Nanobody design against the quinol monooxygenase YgiN

A tryptophan is the landmark of this site on YgiN, a quinol monooxygenase from Hyphomicrobiales. It belongs to a largely helical surface where alanines and leucines mix with aspartates and arginines. The structures and effects described here are predictions from a structural model, plausible but not verified by experiment.

The target sequence: MSDQITPITFALIVRIPAEGVADFRAYEDAVLALLPEFNGRLERRLRNSDGTMEVHIVSFASEAAFQSYRNDPRRTAQAWLLERSSAKLELLPMMDV

The starting nanobody, 117 residues long: QVQLQESGGGLVQPGGSLRLSCAASGSTVGIVILGWYRQAPGKQRELVAAIITTGSTGYADSVKGRFTISRDNAKNTVYLQMNSLKPEDTAVYYCTAIHSAERKLYWGQGTQVTVSS

Structure prediction before any mutation:
Amino acid sequence: MSDQITPITFALIVRIPAEGVADFRAYEDAVLALLPEFNGRLERRLRNSDGTMEVHIVSFASEAAFQSYRNDPRRTAQAWLLERSSAKLELLPMMDV
Amino acid sequence: QVQLQESGGGLVQPGGSLRLSCAASGSTVGIVILGWYRQAPGKQRELVAAIITTGSTGYADSVKGRFTISRDNAKNTVYLQMNSLKPEDTAVYYCTAIHSAERKLYWGQGTQVTVSS
């Protein structure tokens, strides 16, 4: 019973000041580069017309996979970009209906 | 594929300076972040500095004010100017690149920097 395989899905809601969009997109590229190593999937990536909002639907095979992704030092090393962007993020657990 | 080649490492006295270079080749159009990590013996690899395509830079607190990252887009080359070097800066320095479309992090083979009197 070393692993619980319970698929999980999140909606990530991002609001980005206009001047922070380039920094946020670089942050996004850096962290999404790691996602497959943790069996994560980017199901949808949506952006509003002026680029100041994004919605991502992301899934992981398990809670353990998600936590490993969140805690990976290569991901946390990119926090400087997120901080510079002043983006506001809300991560919402979701399930299929 | 992206290939990264570092150069410029060596032995230097405390207080001295070195300039590291990293040339990127291959699929370079999609590179969005270039940067430097370092790994000292017995320690985890840590981010030192990074620069994105629009020019924003980030630095580890331990090197702010002493190190400067810059890039030459025509040559696909990133530089790390390292001033006021201290013994604790001794490490293998690795160039890194993040490719947007491939969603992949690339590493060079590393260059040794040794700060010792």

Residues are numbered sequentially along each chain, without an antibody numbering scheme. At the start, the binder's CDR1 loop meets target Ala26 and Asp29, while CDR2 covers the tryptophan, Trp80, along with Ala22, Asp23, Ala26, Leu81 and Arg84. CDR3 reaches target Asp29 and Ala30, and the framework meets target Ala77 and Gln78. All mutations are in the binder, and each variant is built from and compared with the running best, initially the starting nanobody.

1. What happens with I33L in CDR1 and T54V in CDR2? The pair is predicted to impair binding. Binder Ile33 rests on target Ala26, whereas leucine gives up that contact and only grazes target Gln78 and Leu81. Val54 stays against target Ala22, as threonine does. Moving the side chain's branch point at 33 may spoil the fit, though the two mutations are not separated.

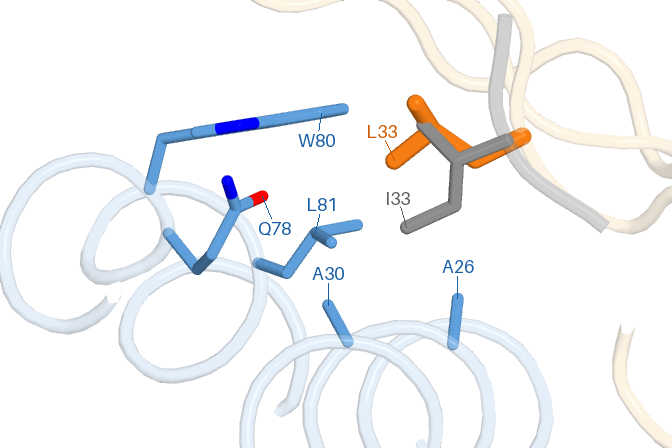
I33L near target Ala26, Gln78 and Leu81, with the old side chain gray, the new one orange and target residues blue. In every panel, a dashed line is a polar contact in that particular model; the text goes by what most predictions agree on, which may be fewer bonds.

2. How do S100K and K104Y, both in CDR3, fare? They are expected to hurt. Binder Ser100 hydrogen-bonds to target Asp29, but lysine merely lies against it despite their opposite charges. Position 104 skims target Ala33 either way. Elsewhere, binder Ile52 gains target Trp80 and binder Trp107 gains target Arg74, but binder Ile33 loses target Ala26, so the interface seems to shift without benefit.

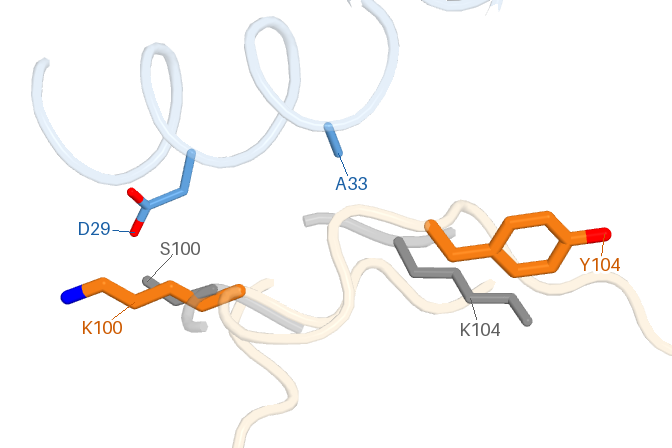
S100K and K104Y with target Asp29 and Ala33.

3. What comes of combining I33D with S100R? This variant is predicted to destabilize the complex severely, and the model cannot place it reliably. Aspartate brings a negative charge to the position resting on target Ala26, and arginine replaces the small serine bonded to target Asp29. A buried charge or added bulk could each be responsible.

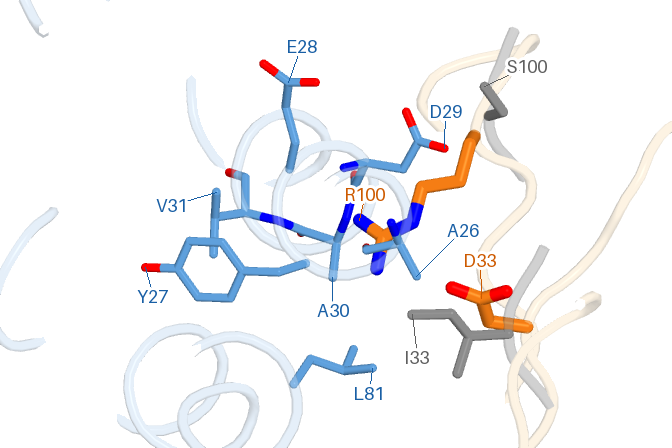
I33D and S100R laid onto the earlier pose, near target Ala26, Asp29 and Ala30.

4. How does the binder respond to I52N in CDR2 with S100Y? Binding is predicted to be greatly impaired, with no dependable docking arrangement. Binder Ile52 lies across target Asp23, Ala26 and Leu81, a partly nonpolar patch that asparagine may cover poorly. Tyrosine also puts a large ring where serine bonds to target Asp29.

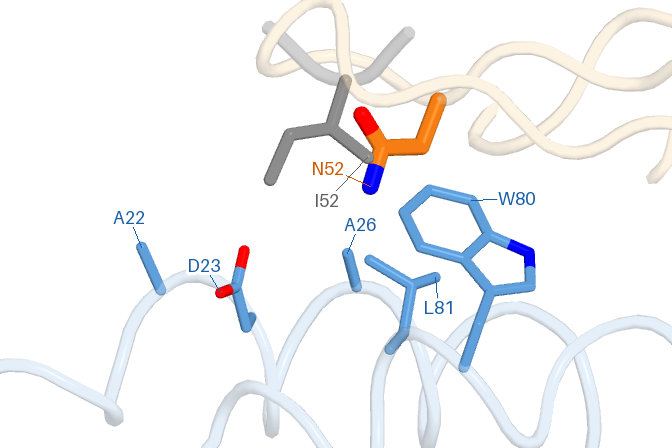
I52N with target Asp23, Ala26 and Leu81.

5. What is the effect of S56K in CDR2 and R103K in CDR3? They are expected to hurt badly, leaving the binder's position uncertain. Binder Ser56 hydrogen-bonds to target Asp23 and Arg84. Its hydroxyl can both donate and accept, whereas lysine only donates and might repel the arginine. Lys103 keeps the positive charge that binder Arg103 holds close to target Arg45.

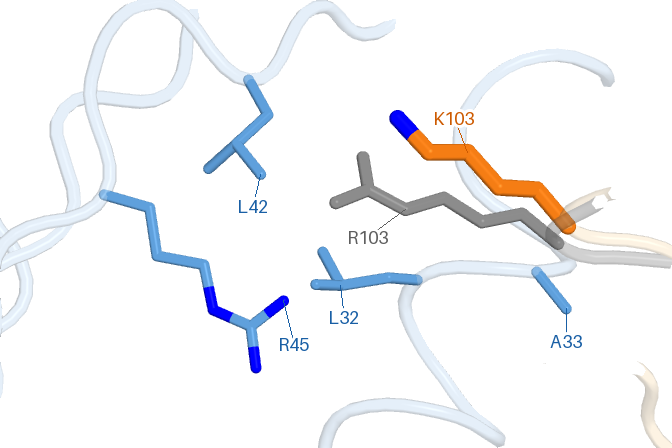
R103K laid onto the earlier pose, near target Leu32 and Arg45.

6. What if I33W accompanies S100R? The complex is predicted to be strongly destabilized, and no trustworthy structure emerges. Large side chains replace the binder isoleucine on target Ala26 and the serine at target Asp29, so crowding is plausible. Because S100R also appears in variant 3, the cost cannot be pinned on tryptophan.

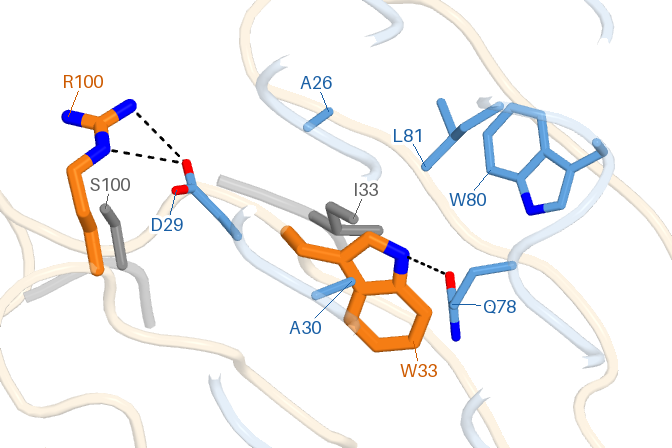
I33W and S100R with target Ala26, Asp29 and Leu81.

7. What do A50V and I52W in CDR2 do alongside R103Y and L105W in CDR3? Together they are predicted to impair binding heavily, and the model finds no convincing placement. Binder Ala50 sits against target Trp80, binder Ile52 covers target Ala26 and Leu81, and binder Leu105 brushes target Arg74. Enlarging them all may overfill the interface, outweighing any relief from removing the charge near target Arg45.

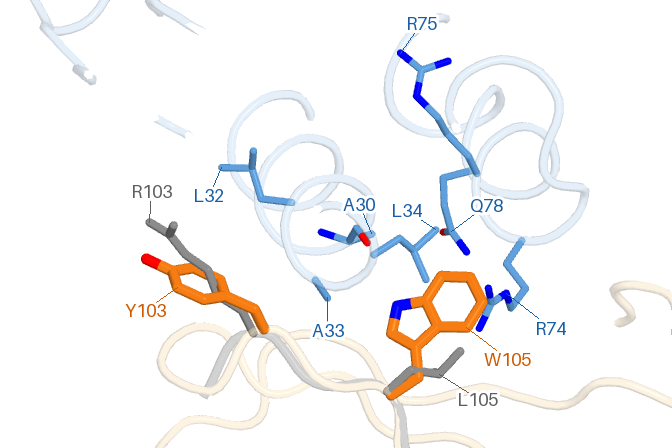
R103Y and L105W laid onto the earlier pose, near target Leu32, Leu34 and Arg74.

8. Where do T57I in CDR2 and I98V in CDR3 lead? They are predicted to stabilize the complex, and both carry forward into a new running best. Valine, one carbon smaller than isoleucine, keeps the contact with target Ala30 and adds target Asp29, perhaps by letting the loop settle closer. Binder position 57 remains peripheral, still grazing target Trp80 but no longer Arg84.

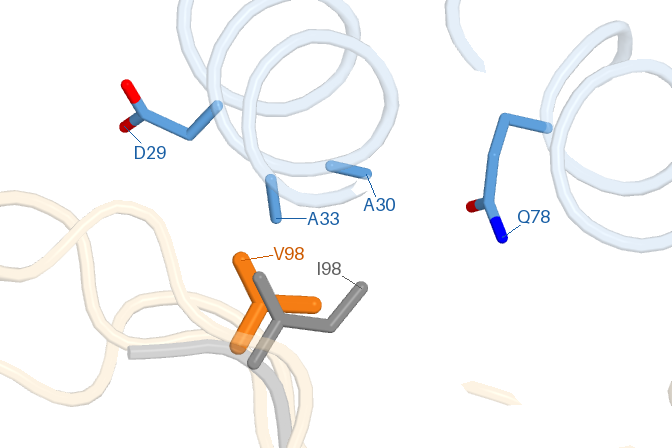
I98V with target Asp29 and Ala30.

9. How does I33F with I57V compare? The pair is expected to hurt considerably, and its docking is unresolved. Binder Ile57 has only a glancing contact with target Trp80, so shortening it looks the milder mutation. A rigid phenyl ring replacing the isoleucine on target Ala26 is the likelier difficulty, although that is an inference.

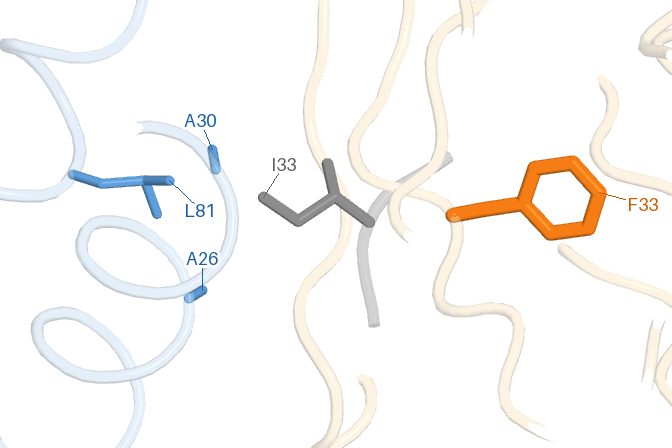
I33F with target Ala26, Ala30 and Leu81.

10. What follows from V32T in CDR1 and S100A? This variant is predicted to improve binding greatly and becomes the running best. Threonine resembles valine in shape but has a hydroxyl, turning simple contact with target Asp29 into a hydrogen bond. Ala100 gives up serine's bond to that aspartate and nestles against it, while binder Ile33 gains target Ala30. Asp29 may be better served from position 32, but the credit belongs to the pair.

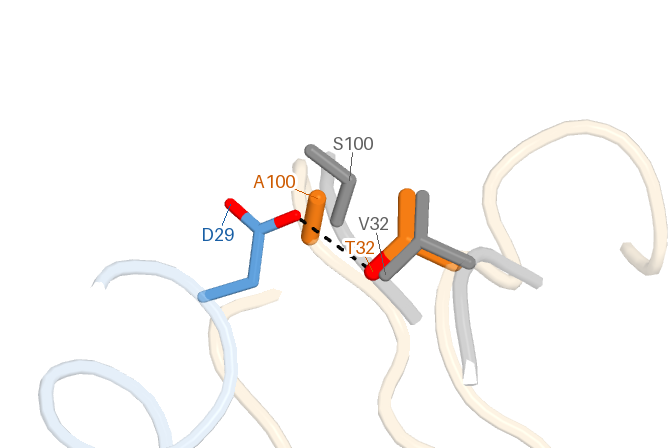
V32T and S100A with target Asp29.

11. What about T54D with L105Y? A large destabilization of the complex is predicted. Binder Thr54 rests on target Ala22, but aspartate there brings like charge close to target Asp23. Unlike the loosely touching leucine, Tyr105 presses against target Ala30, Ala33, Leu34 and Arg74 and hydrogen-bonds to the Ala30 backbone. Binder Tyr37 also gains target Ala77. Yet binder Ile33 loses target Ala26, Ala50 loses target Trp80, and Ser56 loses its bond to target Asp23. Repulsion, displacement by the tyrosine, or both may outweigh the gains.

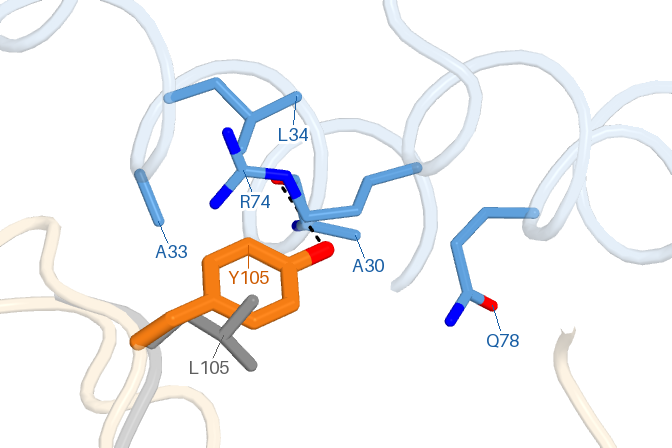
L105Y with target Ala30, Ala33, Leu34 and Arg74.

12. What results from I33R, I52Q, G58A and L105A together? The set is predicted to impair binding severely, with no credible bound arrangement. Long polar side chains replace the binder isoleucines covering target Ala26, Ala30 and Leu81, and may be hard to bury there. The other mutations alter light contacts, at target Trp80 for position 58 and around target Leu34 for 105.

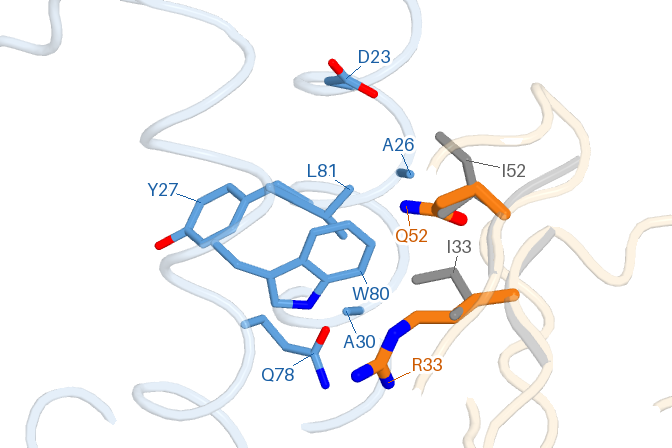
I52Q and I33R laid onto the earlier pose, near target Asp23, Ala26, Ala30 and Leu81.

13. What does I33L do when paired with K104Q? The combination is expected to hurt. Leucine abandons target Ala26 and Ala30 for faint contact with Gln78 and Leu81, echoing variant 1. Binder position 104 skims target Ala33 before and after, which points toward the leucine as the probable cause.

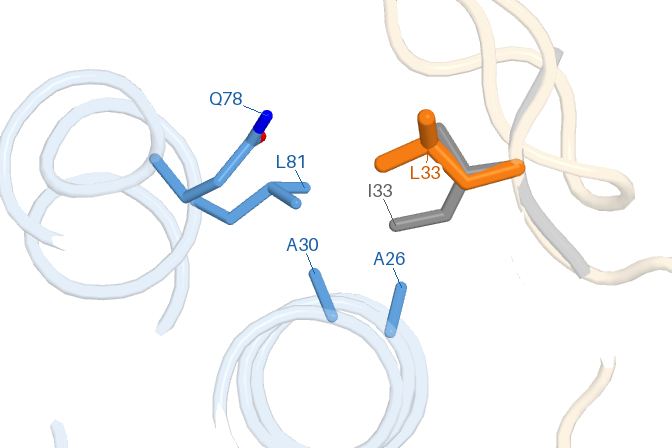
I33L with target Ala26, Ala30, Gln78 and Leu81.

14. And I33L with V98S? This pairing is predicted to destabilize the complex sharply, and the binder has no well-defined position. Both original residues touch target Ala30, and binder Val98 also meets target Asp29. The decline exceeds that of the other I33L variants, suggesting that a small polar serine adds a cost by replacing valine's nonpolar surface.

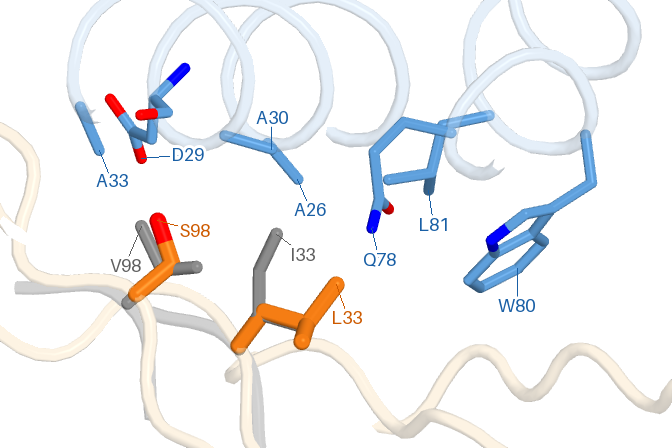
V98S and I33L laid onto the earlier pose, near target Ala26, Asp29 and Ala30.

15. How do I52L and S56D play out in CDR2? They are expected to hurt a great deal, and the model settles on no reliable complex. Leucine branches differently from the isoleucine covering target Asp23, Ala26 and Leu81. Aspartate at binder position 56 could attract target Arg84, but it cannot normally donate serine's hydrogen bond to target Asp23 and would probably repel it.

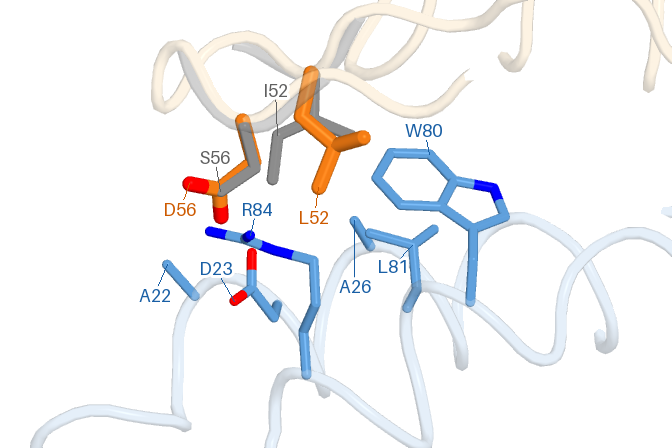
I52L and S56D laid onto the earlier pose, near target Asp23, Leu81 and Arg84.

16. What happens when I33N, I52T, T53S and L105M arrive together? They are predicted to improve binding, and all four enter the running best. Asn33 exchanges nonpolar contact with target Ala26 and Ala30 for a hydrogen bond to the Ala26 backbone. Thr52, branched near its backbone like isoleucine, keeps target Ala26 and Leu81 while releasing Asp23. Flexible Met105 lies against target Leu34, which leucine only brushes, and binder Trp107 gains target Arg74. Position 53 makes no steady contact either way. No single mutation can claim the gain.

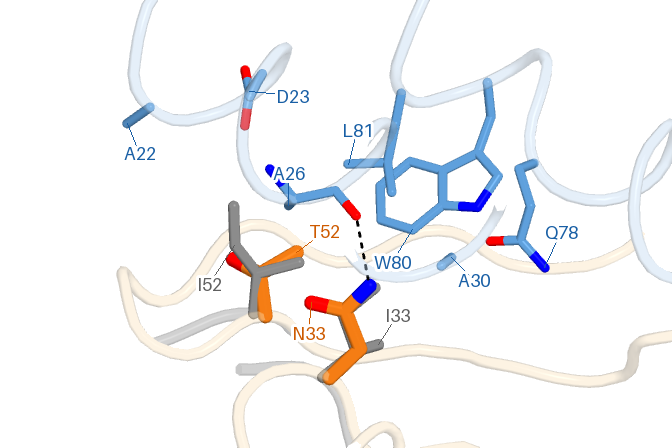
I52T and I33N with target Asp23, Ala26, Ala30 and Leu81.

17. What do A50H and G58R bring to CDR2? They are predicted to destabilize the complex. His50 keeps alanine's contact with target Trp80, hydrogen-bonds to it and reaches target Ala77. Arg58 lies against Trp80, which glycine hardly meets, and binder Thr52 joins in. However, binder Tyr37 loses its hydrogen bond to target Gln78 and binder Leu47 leaves target Ala77. The added bulk may lift the framework away.

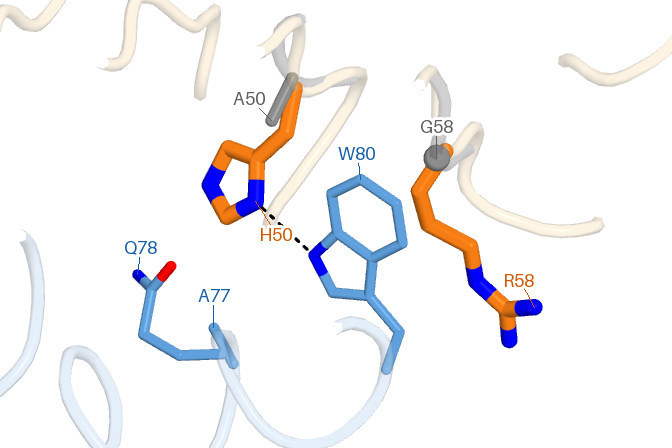
A50H and G58R with target Ala77, Gln78 and Trp80.

18. How does the combination of A50G, S56N, G58A and V98L fare? It is predicted to impair binding markedly, leaving the docking in doubt. Glycine removes the methyl group resting on target Trp80, while Ala58 adds one nearby. Asparagine replaces the hydroxyl bridging target Asp23 and Arg84, and leucine reshapes the contact with target Asp29 and Ala30. Any of these could disturb the fit.

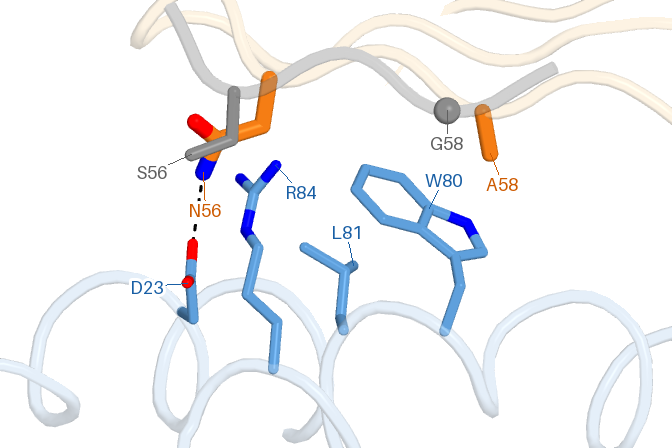
S56N and G58A with target Asp23, Trp80 and Arg84.

19. What is the outcome of A50I with V98A? The pair is expected to hurt substantially, and no secure placement is found. Isoleucine may crowd target Trp80 where binder Ala50 fits, while alanine at 98 may leave a gap over target Asp29 and Ala30.

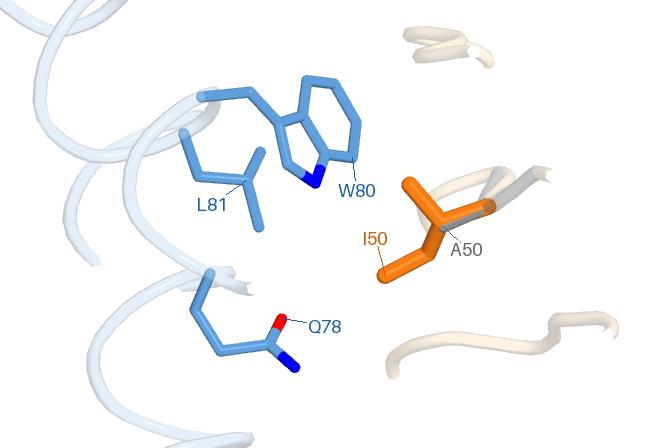
A50I laid onto the earlier pose, near target Gln78, Trp80 and Leu81.

The best design overall is variant 16, carrying V32T, I33N, I52T, T53S, T57I, I98V, S100A and L105M. It is predicted to bind far better than the starting nanobody, and its interface is modelled with confidence.

Its sequence: QVQLQESGGGLVQPGGSLRLSCAASGSTVGITNLGWYRQAPGKQRELVAAITSTGSIGYADSVKGRFTISRDNAKNTVYLQMNSLKPEDTAVYYCTAVHAAERKMYWGQGTQVTVSS

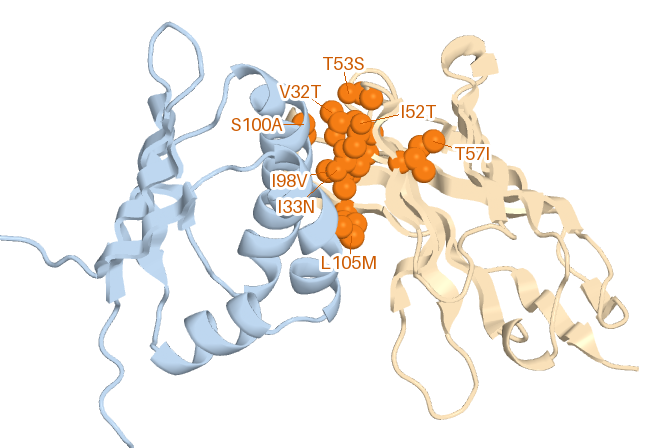
The final complex, with the target pale blue, the binder pale orange and side chains that differ from the start as orange spheres.

For this target, the predictions favor compact side chains and well-placed neutral hydrogen bonds. Binder Thr32 bonds to target Asp29, with Ala100 and the modestly sized, nonpolar Val98 alongside, the latter also covering target Ala30. Binder Asn33 bonds to the backbone of target Ala26, and a short, branched residue at 52, here threonine, covers target Ala26 and Leu81. Target Trp80 is best met by alanine at binder position 50, and the Asp23 and Arg84 pair by serine at 56. Around this core, binder Tyr37 and Leu47 hold target Gln78 and Ala77, while binder Arg103, Met105 and Trp107 rest on target Leu32, Leu34 and Arg74, respectively.

The predictions disfavor leucine, aromatic or charged residues at binder position 33, bulk at 50 and 100, replacements for Ser56 or Val98, and negative charge near target Asp23. Since every variant combines mutations, these preferences are inferred from patterns. Extra contacts appear to be a poor trade when they come at the expense of those already holding the binder in place.